The target is a bacterial CarD family transcriptional regulator.

Target sequence: MFNIGDVAVYPAHGVGVIEAVENKVIGGEERTFYVMRILENNMTVLVPKDSAERVGLRQVISREEAQEVYRILSEKEVSINHQTWNRRYREYMEKIKSGSIFEVARVYRDLHLVRQSKPLSYGERKLFDTARSLLVRELSLAEGLKEEEVEEKIRKALS

Starting minibinder: GREELKKEIMELLSEAWENNIKAIGLKFSKEEREHLKELTIRAVLNTLKVEFGDDLEKSVKFSRDVLEEFKKEAQ

Predicted starting complex, target first:
């Protein structure tokens, strides 16, 4: 349950703020919605209050969960799947859309490793940048650190 | 039929997305707009599945009402 002014995380879009709770007639029924503003791009998202958790709306991770993100980023012995590019791309997209910061961390780590061997494709670069933005913004809030500090911690974990 | 309803849902959500972007007043590159559009539409499709399951007629009605809300904000 969220109140006006609360920070929340929406799958694939990242961190936003609950700006209002409104009753609207949508789909022929009166429904209560969170009106959420996504910080990254200022987009408005309408989230049905009664199904918010089922659609993936959640709180910012804890400091302890943030430490697990860094542990995941620091894993050096990972097997990169040798499947076709299209199949690998779909797997990464599904992980980003899952709403799990841990899966986002795995995508970022994996693409960082791929980049060491060859330039990322355009699609891979977009996923890489999306994953980085999601990680940096949420970790900054979870740890109370500036985004620049979080980027440095991520860089050190990946090294 | 079902395919016509699915097409209508996608058209309504695409139009709602364009109105949402217009209301923000921010400029995006073509590539940024397509990426954000894909993410947003897939999130709404997930919401429709959670709310209505396979009832495509309810999903169309919901999508139409969402479009009207964003049209109001774009004006």
């Amino acid at each position: 349950m969220f109140n006006i002014g609360d920070v929340a995380v929406y799958p694939a879009h990242g961190v936003g703020v609950i700006e209002a709770v409104e009753n609207k007639v949508i789909g022929g029924e009166e429904r209560t919605f969170y009106v959420m503003r996504i910080l990254e791009n200022n987009m408005t998202v309408l989230v049905p209050k009664d199904s918010a958790e089922r659609v993936g709306l959640r709180q910012v991770i804890s400091r302890e969960e943030a430490q697990e993100v860094y542990r995941i980023l620091s894993e050096k012995e990972v097997s990169i799947n040798h499947q076709t590019w299209n199949r690998r791309y779909r797997e990464y997209m599904e992980k980003i859309k899952s709403g799990s910061i841990f899966e986002v961390a795995r995508v970022y780590r994996d693409l960082h490793l791929v980049r060491q061997s060859k330039p990322l494709s355009y699609g891979e670069r977009k996923l890489f940048d999306t994953a980085r933005s999601l990680l940096v913004r949420e970790l900054s809030l979870a740890e109370g650190l500036k985004e620049e500090e979080v980027e440095e911690k991520i860089r050190k974990a990946l090294s | 039929g079902r395919e016509e309803l699915k097409k209508e849902i996608m058209e309504l959500l695409s139009e709602a997305w364009e109105n949402n972007i217009k209301a923000i007043g921010l400029k995006f590159s073509k590539e940024e707009r397509e990426h954000l559009k894909e993410l947003t539409i897939r999130a709404v499709l997930n919401t429709l599945k959670v709310e209505f399951g396979d009832d495509l007629e309810k999903s169309v009605k919901f999508s139409r009402d969402v479009l009207e809300e964003f049209k109001k904000e774009a004006q």

All structures and binding outcomes described here are computed predictions rather than laboratory measurements.

Problem: If the W17→G mutant were built, would it bind the target better than its parent, the starting design?

Solution: Probably not; it is predicted to fall short. The substitution strips a large aromatic side chain from binder helix 1. Neither design can be placed reliably on the target, so contacts cannot explain the loss.

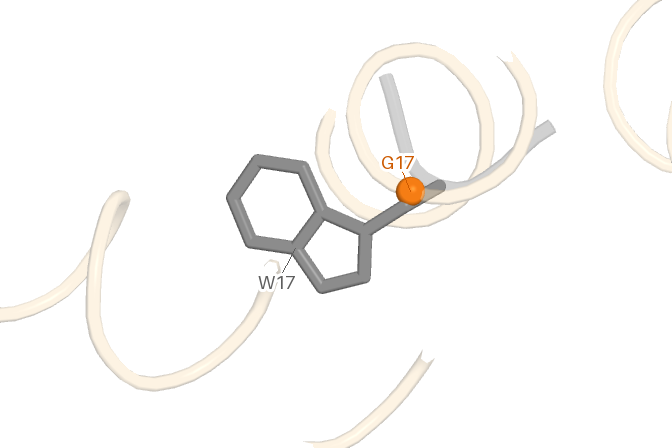
W17→G is shown in overlay, old side chain gray and new orange, with no target residue (blue in close-ups) near enough to draw. These views use one predicted model apiece and draw its polar contacts as dashes; the discussion ignores those that don't recur across predictions.

Problem: Is the N46→D mutant predicted to bind more strongly than the parent?

Solution: No, it is predicted to bind more weakly. A neutral amide in binder helix 2 becomes a negative carboxylate of similar size. The charge may be unwelcome, but neither design has a dependable binding geometry to show why.

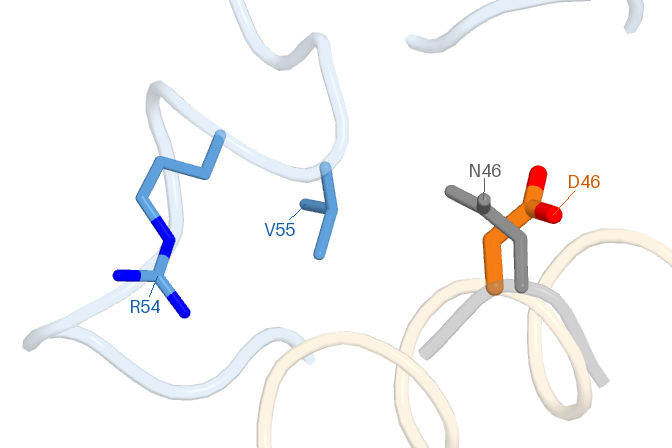
N46→D is shown with target R54 and V55.

Problem: Does W17→E/A43→Y improve binding, or is it a liability?

Solution: It is a predicted liability. Binder helix 1 trades an aromatic ring for an acid, while helix 2 gains a bulky ring. With both complexes uncertain and two substitutions made together, the loss cannot be assigned to either.

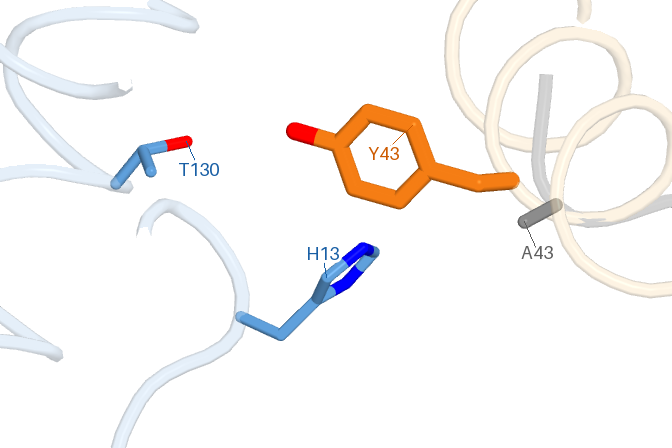
A43→Y is shown in overlay with target H13 and T130.

Problem: Following R42→K, how does the mutant compare with the parent?

Solution: Its computed binding is comparable, and the starting design remains the parent. Lysine keeps a long, positive side chain in binder helix 2, which may be why little changes. The placement on the target stays unresolved.

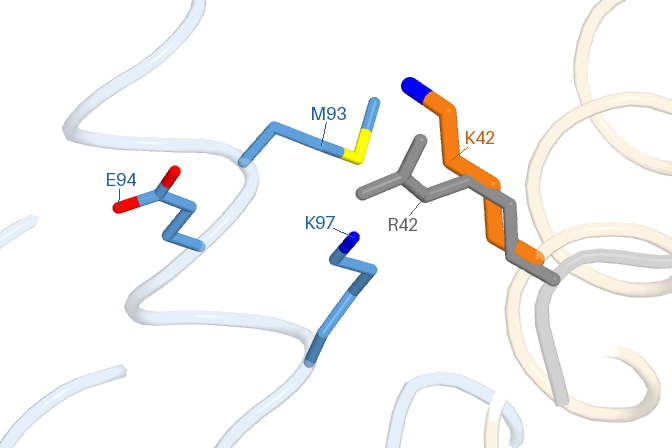
R42→K is shown with target M93, E94 and K97.

Problem: The F52→Y mutant and the parent bind about equally. True or false?

Solution: False; the mutant is predicted to bind better and becomes the parent. The binder now takes up a well-defined position, with Y52 in helix 2 just brushing target G27 and R31. The added hydroxyl may suit the polar surroundings of that arginine, though such light contact is an incomplete explanation.

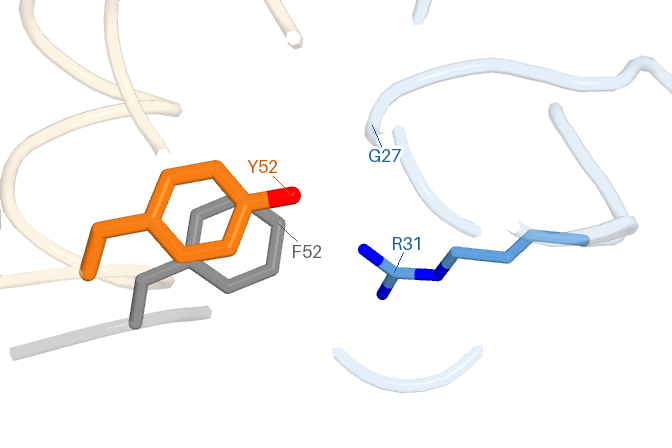
F52→Y is shown with target G27 and R31.

Problem: Would an I24→R mutant beat this parent at binding the target?

Solution: Probably not; they are predicted to be even, so I24 stays. In binder helix 1, isoleucine rests against target N42 and M43. Arginine instead hydrogen-bonds to target T44 but approaches the positive target R37. Binder W17 picks up contact with target M43, and binder L26 with target N42 and M43, while binder L36 leaves target N41 and M43. The gains and losses plausibly cancel.

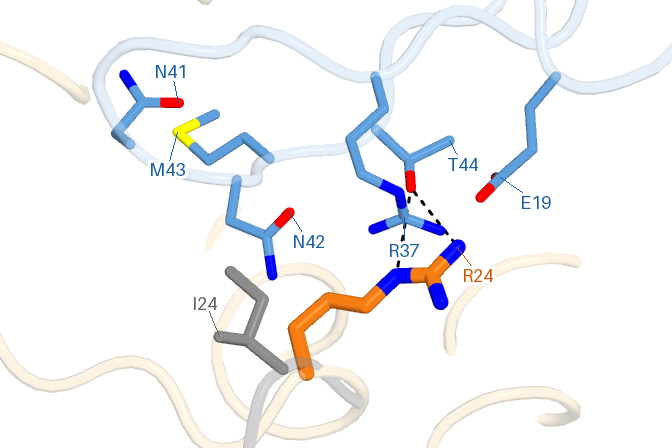
I24→R is shown with target R37, N42, M43 and T44, among others.

Problem: Is the F70→H mutant expected to bind more strongly?

Solution: No, it is expected to bind far more weakly. F70 in binder helix 3 lies against target T44, whereas the mutant has no reliable placement. Histidine is smaller and more polar, and probably cannot replace the hydrophobic surface of phenylalanine.

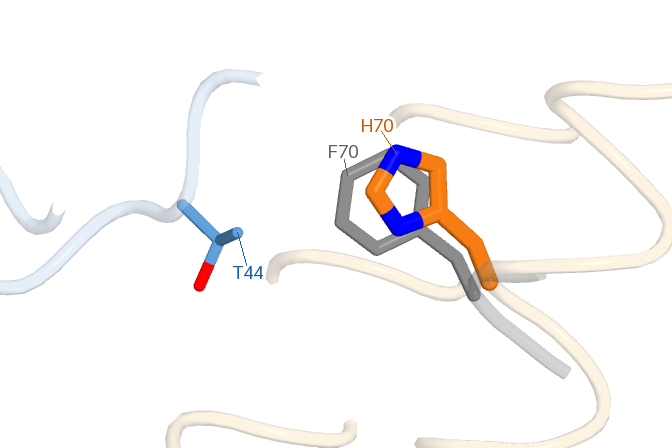
F70→H is shown with target T44.

Problem: Does N20→W help binding or hinder it?

Solution: It hinders predicted binding. N20 in binder helix 1 touches target M43 and hydrogen-bonds to the backbone of target T44. With tryptophan, the binding geometry becomes uncertain. The large ring likely cannot reproduce a bond made by a compact amide so close to the target's main chain.

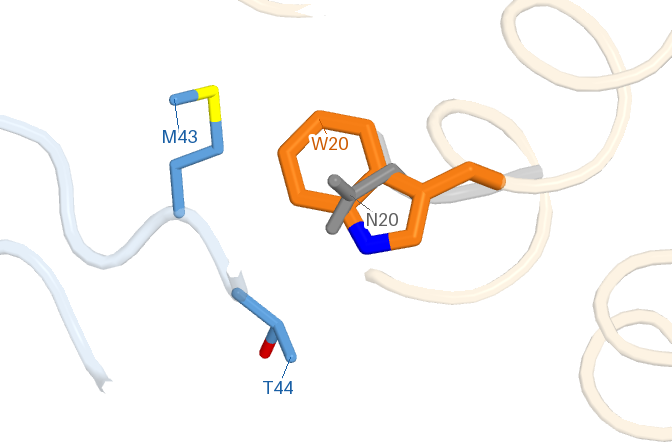
N20→W is shown with target M43 and T44.

Problem: After F62→Y, how does binding compare with that of the parent?

Solution: The mutant is predicted to bind better, and Y62 is carried forward alongside Y52. F62 in binder helix 3 contacts target I26, G27 and F33; tyrosine keeps I26 and F33. The ring thus still covers this hydrophobic patch, but the contacts do not reveal why the hydroxyl helps.

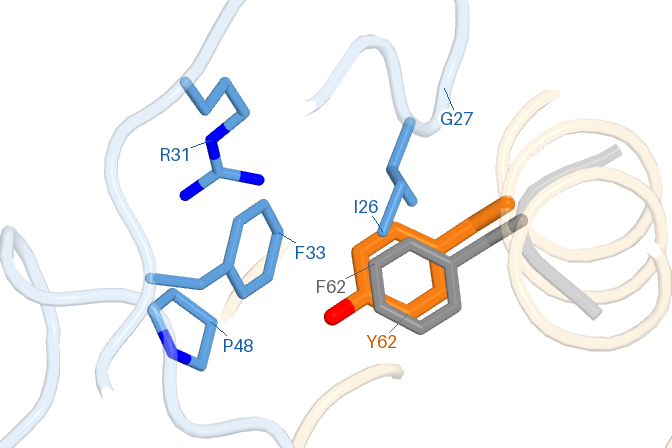
F62→Y is shown with target I26, G27, R31, F33 and P48.

Problem: Made in the current parent, W17→G leaves binding about the same. True or false?

Solution: False; predicted binding is far worse. Binder W17 only grazes target M43, yet with glycine the binder loses its defined position. So slight a contact hardly accounts for the drop. Glycine may loosen helix 1 more than this particular parent can tolerate.

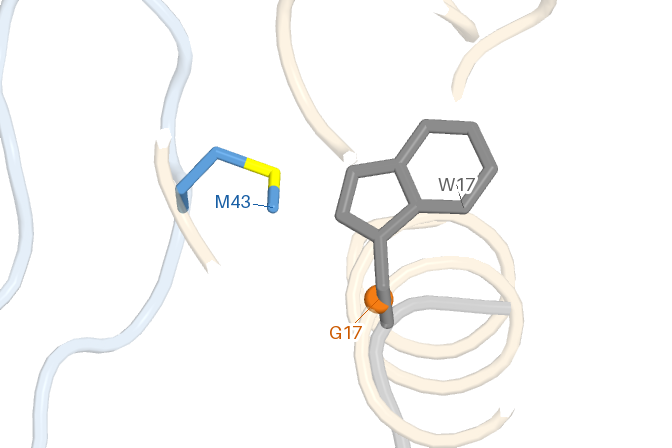
W17→G is shown in overlay with target M43.

Problem: If the W17→A mutant were built, would it outdo the parent?

Solution: Probably not; it is predicted to fall far short. The light touch of binder W17 on target M43 again gives way to an uncertain complex. Alanine favors helices, so glycine's flexibility cannot be the whole story. This parent seems to depend on tryptophan's bulk in a way its target contacts do not show.

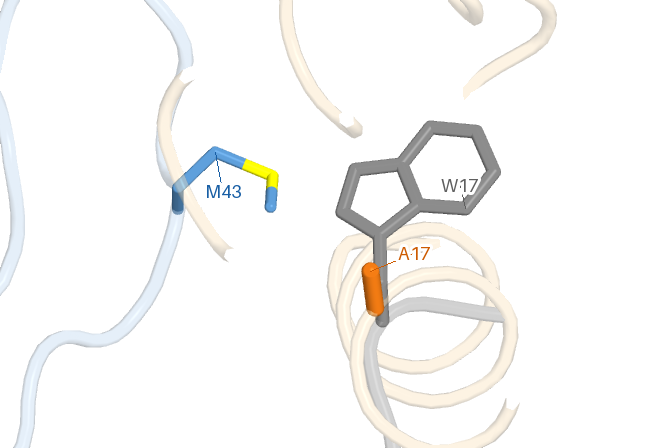
W17→A is shown in overlay with target M43.

Problem: Is the E69→K mutant predicted to bind more tightly?

Solution: No, its computed binding is far weaker. E69 in binder helix 3 lies against target K24 and I26 and forms a salt bridge with that lysine. The mutant cannot be placed with confidence. Reversing the charge presumably turns attraction into repulsion.

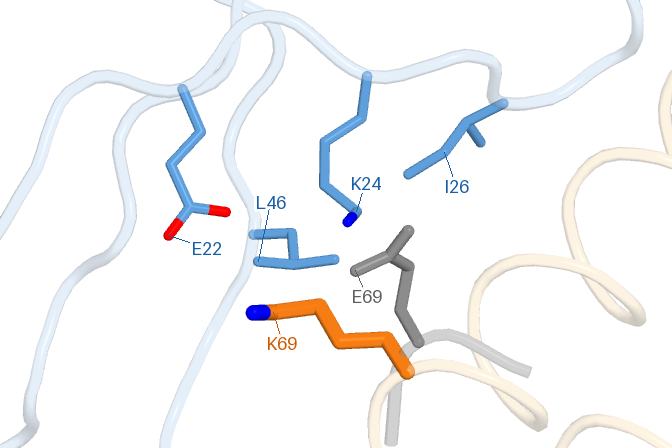
E69→K is shown with target E22, K24, I26 and L46.

Problem: Is Y62→N an improvement or a liability?

Solution: It is predicted to be a severe liability. Binder Y62 covers target I26 and F33, and with asparagine no dependable complex emerges. Since both phenylalanine and tyrosine engage this patch, the likely requirement is a broad ring surface, which a short polar amide lacks.

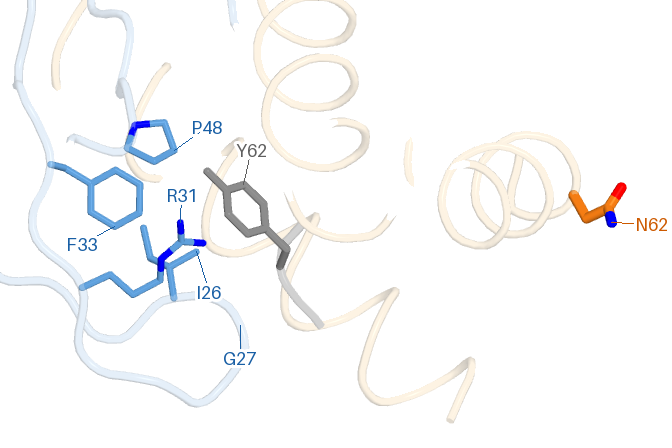
Y62→N is shown in overlay with target I26, G27, R31, F33 and P48.

Problem: Following A43→F, how does the mutant compare with the parent?

Solution: Modelled binding is comparable, so A43 stays. Alanine in binder helix 2 touches target Y10 and makes a backbone hydrogen bond to it. Phenylalanine loses that bond but reaches target Y10, H13, V45, L46 and V47, and binder N46 gains a hydrogen bond to target Y10. Meanwhile, binder H35 and D65 lose hydrogen bonds to target T130 and the G28 backbone, respectively, and binder L39 leaves target A12. The extra packing seems to be paid for elsewhere.

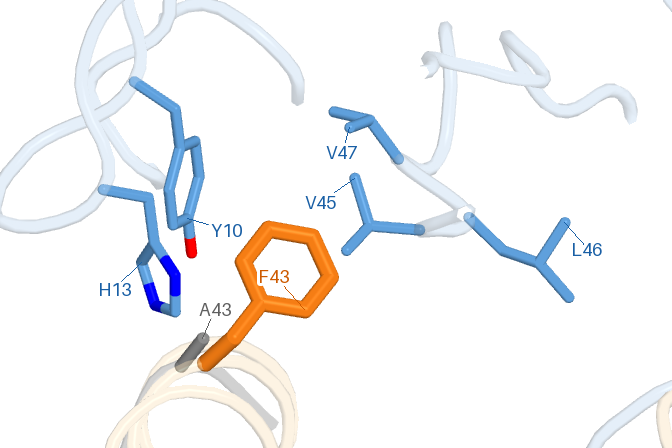
A43→F is shown with target Y10, H13, V45, L46 and V47.

Problem: The R42→F mutant and the parent bind about equally. True or false?

Solution: False; the mutant is predicted to bind far better and becomes the parent. R42 in binder helix 2 holds its positive charge against target K97. Phenylalanine keeps contact with that lysine and adds target P11 and A12, while binder N46 gains a hydrogen bond to target Y10. Exchanging repulsion for nonpolar packing is the likely benefit, consistent with the earlier neutral result for R42→K, which keeps the charge.

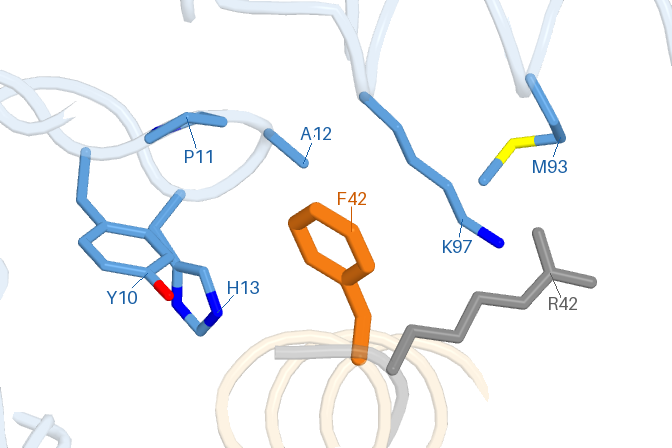
R42→F is shown with target Y10, P11, A12, H13, M93 and K97.

Problem: Would an A43→V/E73→N mutant bind better than this parent?

Solution: Probably not; they are predicted to be even, and neither substitution is kept. Binder V43 touches target Y10, P11 and H13 but lacks alanine's backbone hydrogen bond. In binder helix 3, E73 skims target T44, whereas N73 has no lasting contact.

Elsewhere, binder F28 meets target N41, binder L39 meets target M93, and binder T40 hydrogen-bonds to target H13. Binder N20, H35 and L36 lose packing against target M43, T130 and N41, respectively. The interface appears reshuffled without net gain.

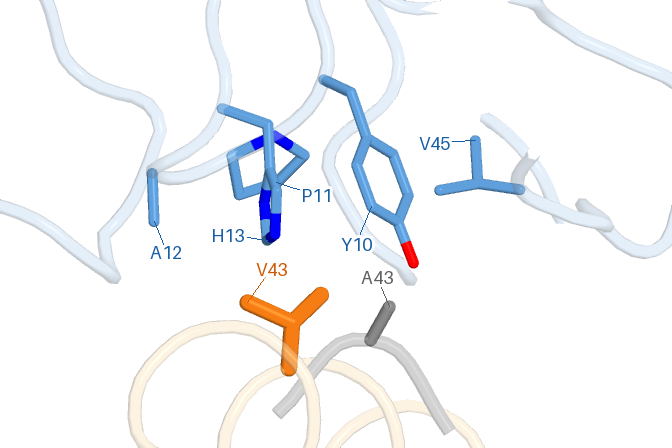
A43→V is shown with target Y10, P11, A12, H13 and V45.

Problem: Is the W17→G/E73→R mutant predicted to bind more strongly?

Solution: Yes, it is predicted to bind far more strongly, and both substitutions are kept. Binder G17 gives up tryptophan's faint contact with target M43. Where binder E73 only skims target T44, R73 forms a salt bridge with target E22, though it also nears the positive target K24. Binder E31 gains a hydrogen bond to target Y122, and binder Y62 reaches target R31. Binder H35 loses packing against target T130, and binder K61 and D65 lose contacts with target G28.

The salt bridge is a plausible contributor, since W17→G alone is harmful in earlier parents. However, those parents lack F42, and E73→R is never tested alone, so the credit belongs to the pair.

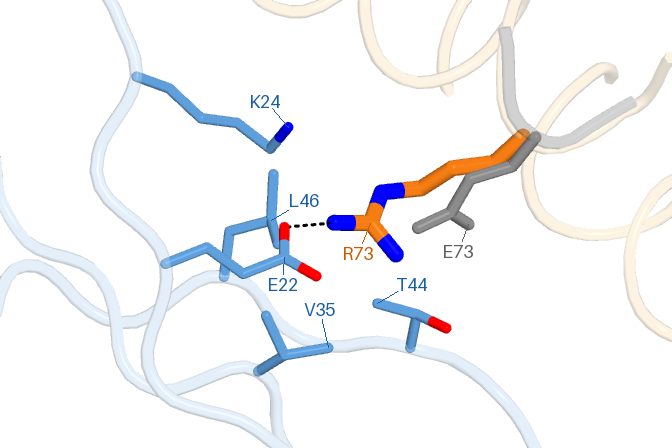
E73→R is shown with target E22, K24, V35, T44 and L46.

The best design overall carries W17→G/R42→F/F52→Y/F62→Y/E73→R. It has a confidently modelled interface and is predicted to bind far better than the start.

Final sequence: GREELKKEIMELLSEAGENNIKAIGLKFSKEEREHLKELTIFAVLNTLKVEYGDDLEKSVKYSRDVLEEFKKRAQ

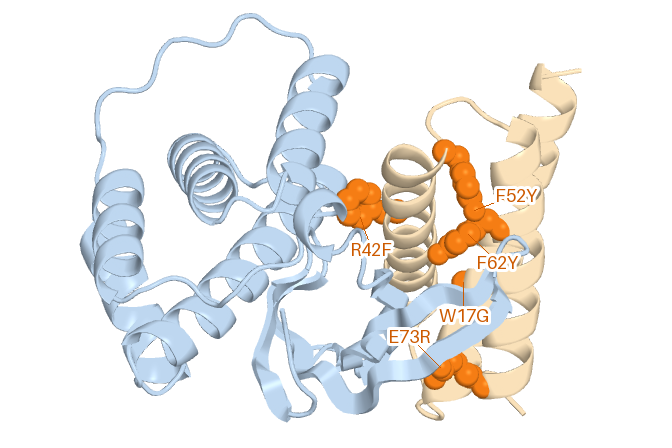
The whole final complex is shown with the target pale blue, the binder pale orange and side chains that differ from the start as orange spheres.

For this target, the predictions favor aromatic side chains at three binder positions: F42 against target P11, A12 and K97; Y62 against target I26, G27, R31 and F33; and F70 against target T44 and L46. Binder I24, L36, L39 and V50 add nonpolar packing. Alanine suffices at binder position 43, beside target Y10, where larger residues bring no net gain.

They also favor well-matched polar partners. Binder E69 and R73 pair with the opposite charges of target K24 and E22. The neutral amides of binder N20 and N46 hydrogen-bond to the target backbone at T44 and V55, and N46 also bonds to target Y10. Binder Y52 hydrogen-bonds to target R31 in the final complex, alongside a salt bridge from binder E51.

The predictions argue against positive charge at binder positions 42 and 69, an acid at 46, a bulky ring at 20, and smaller polar residues at 62 and 70. Removing binder W17 calls for caution: it is favored only together with E73→R, in a parent that already carries F42.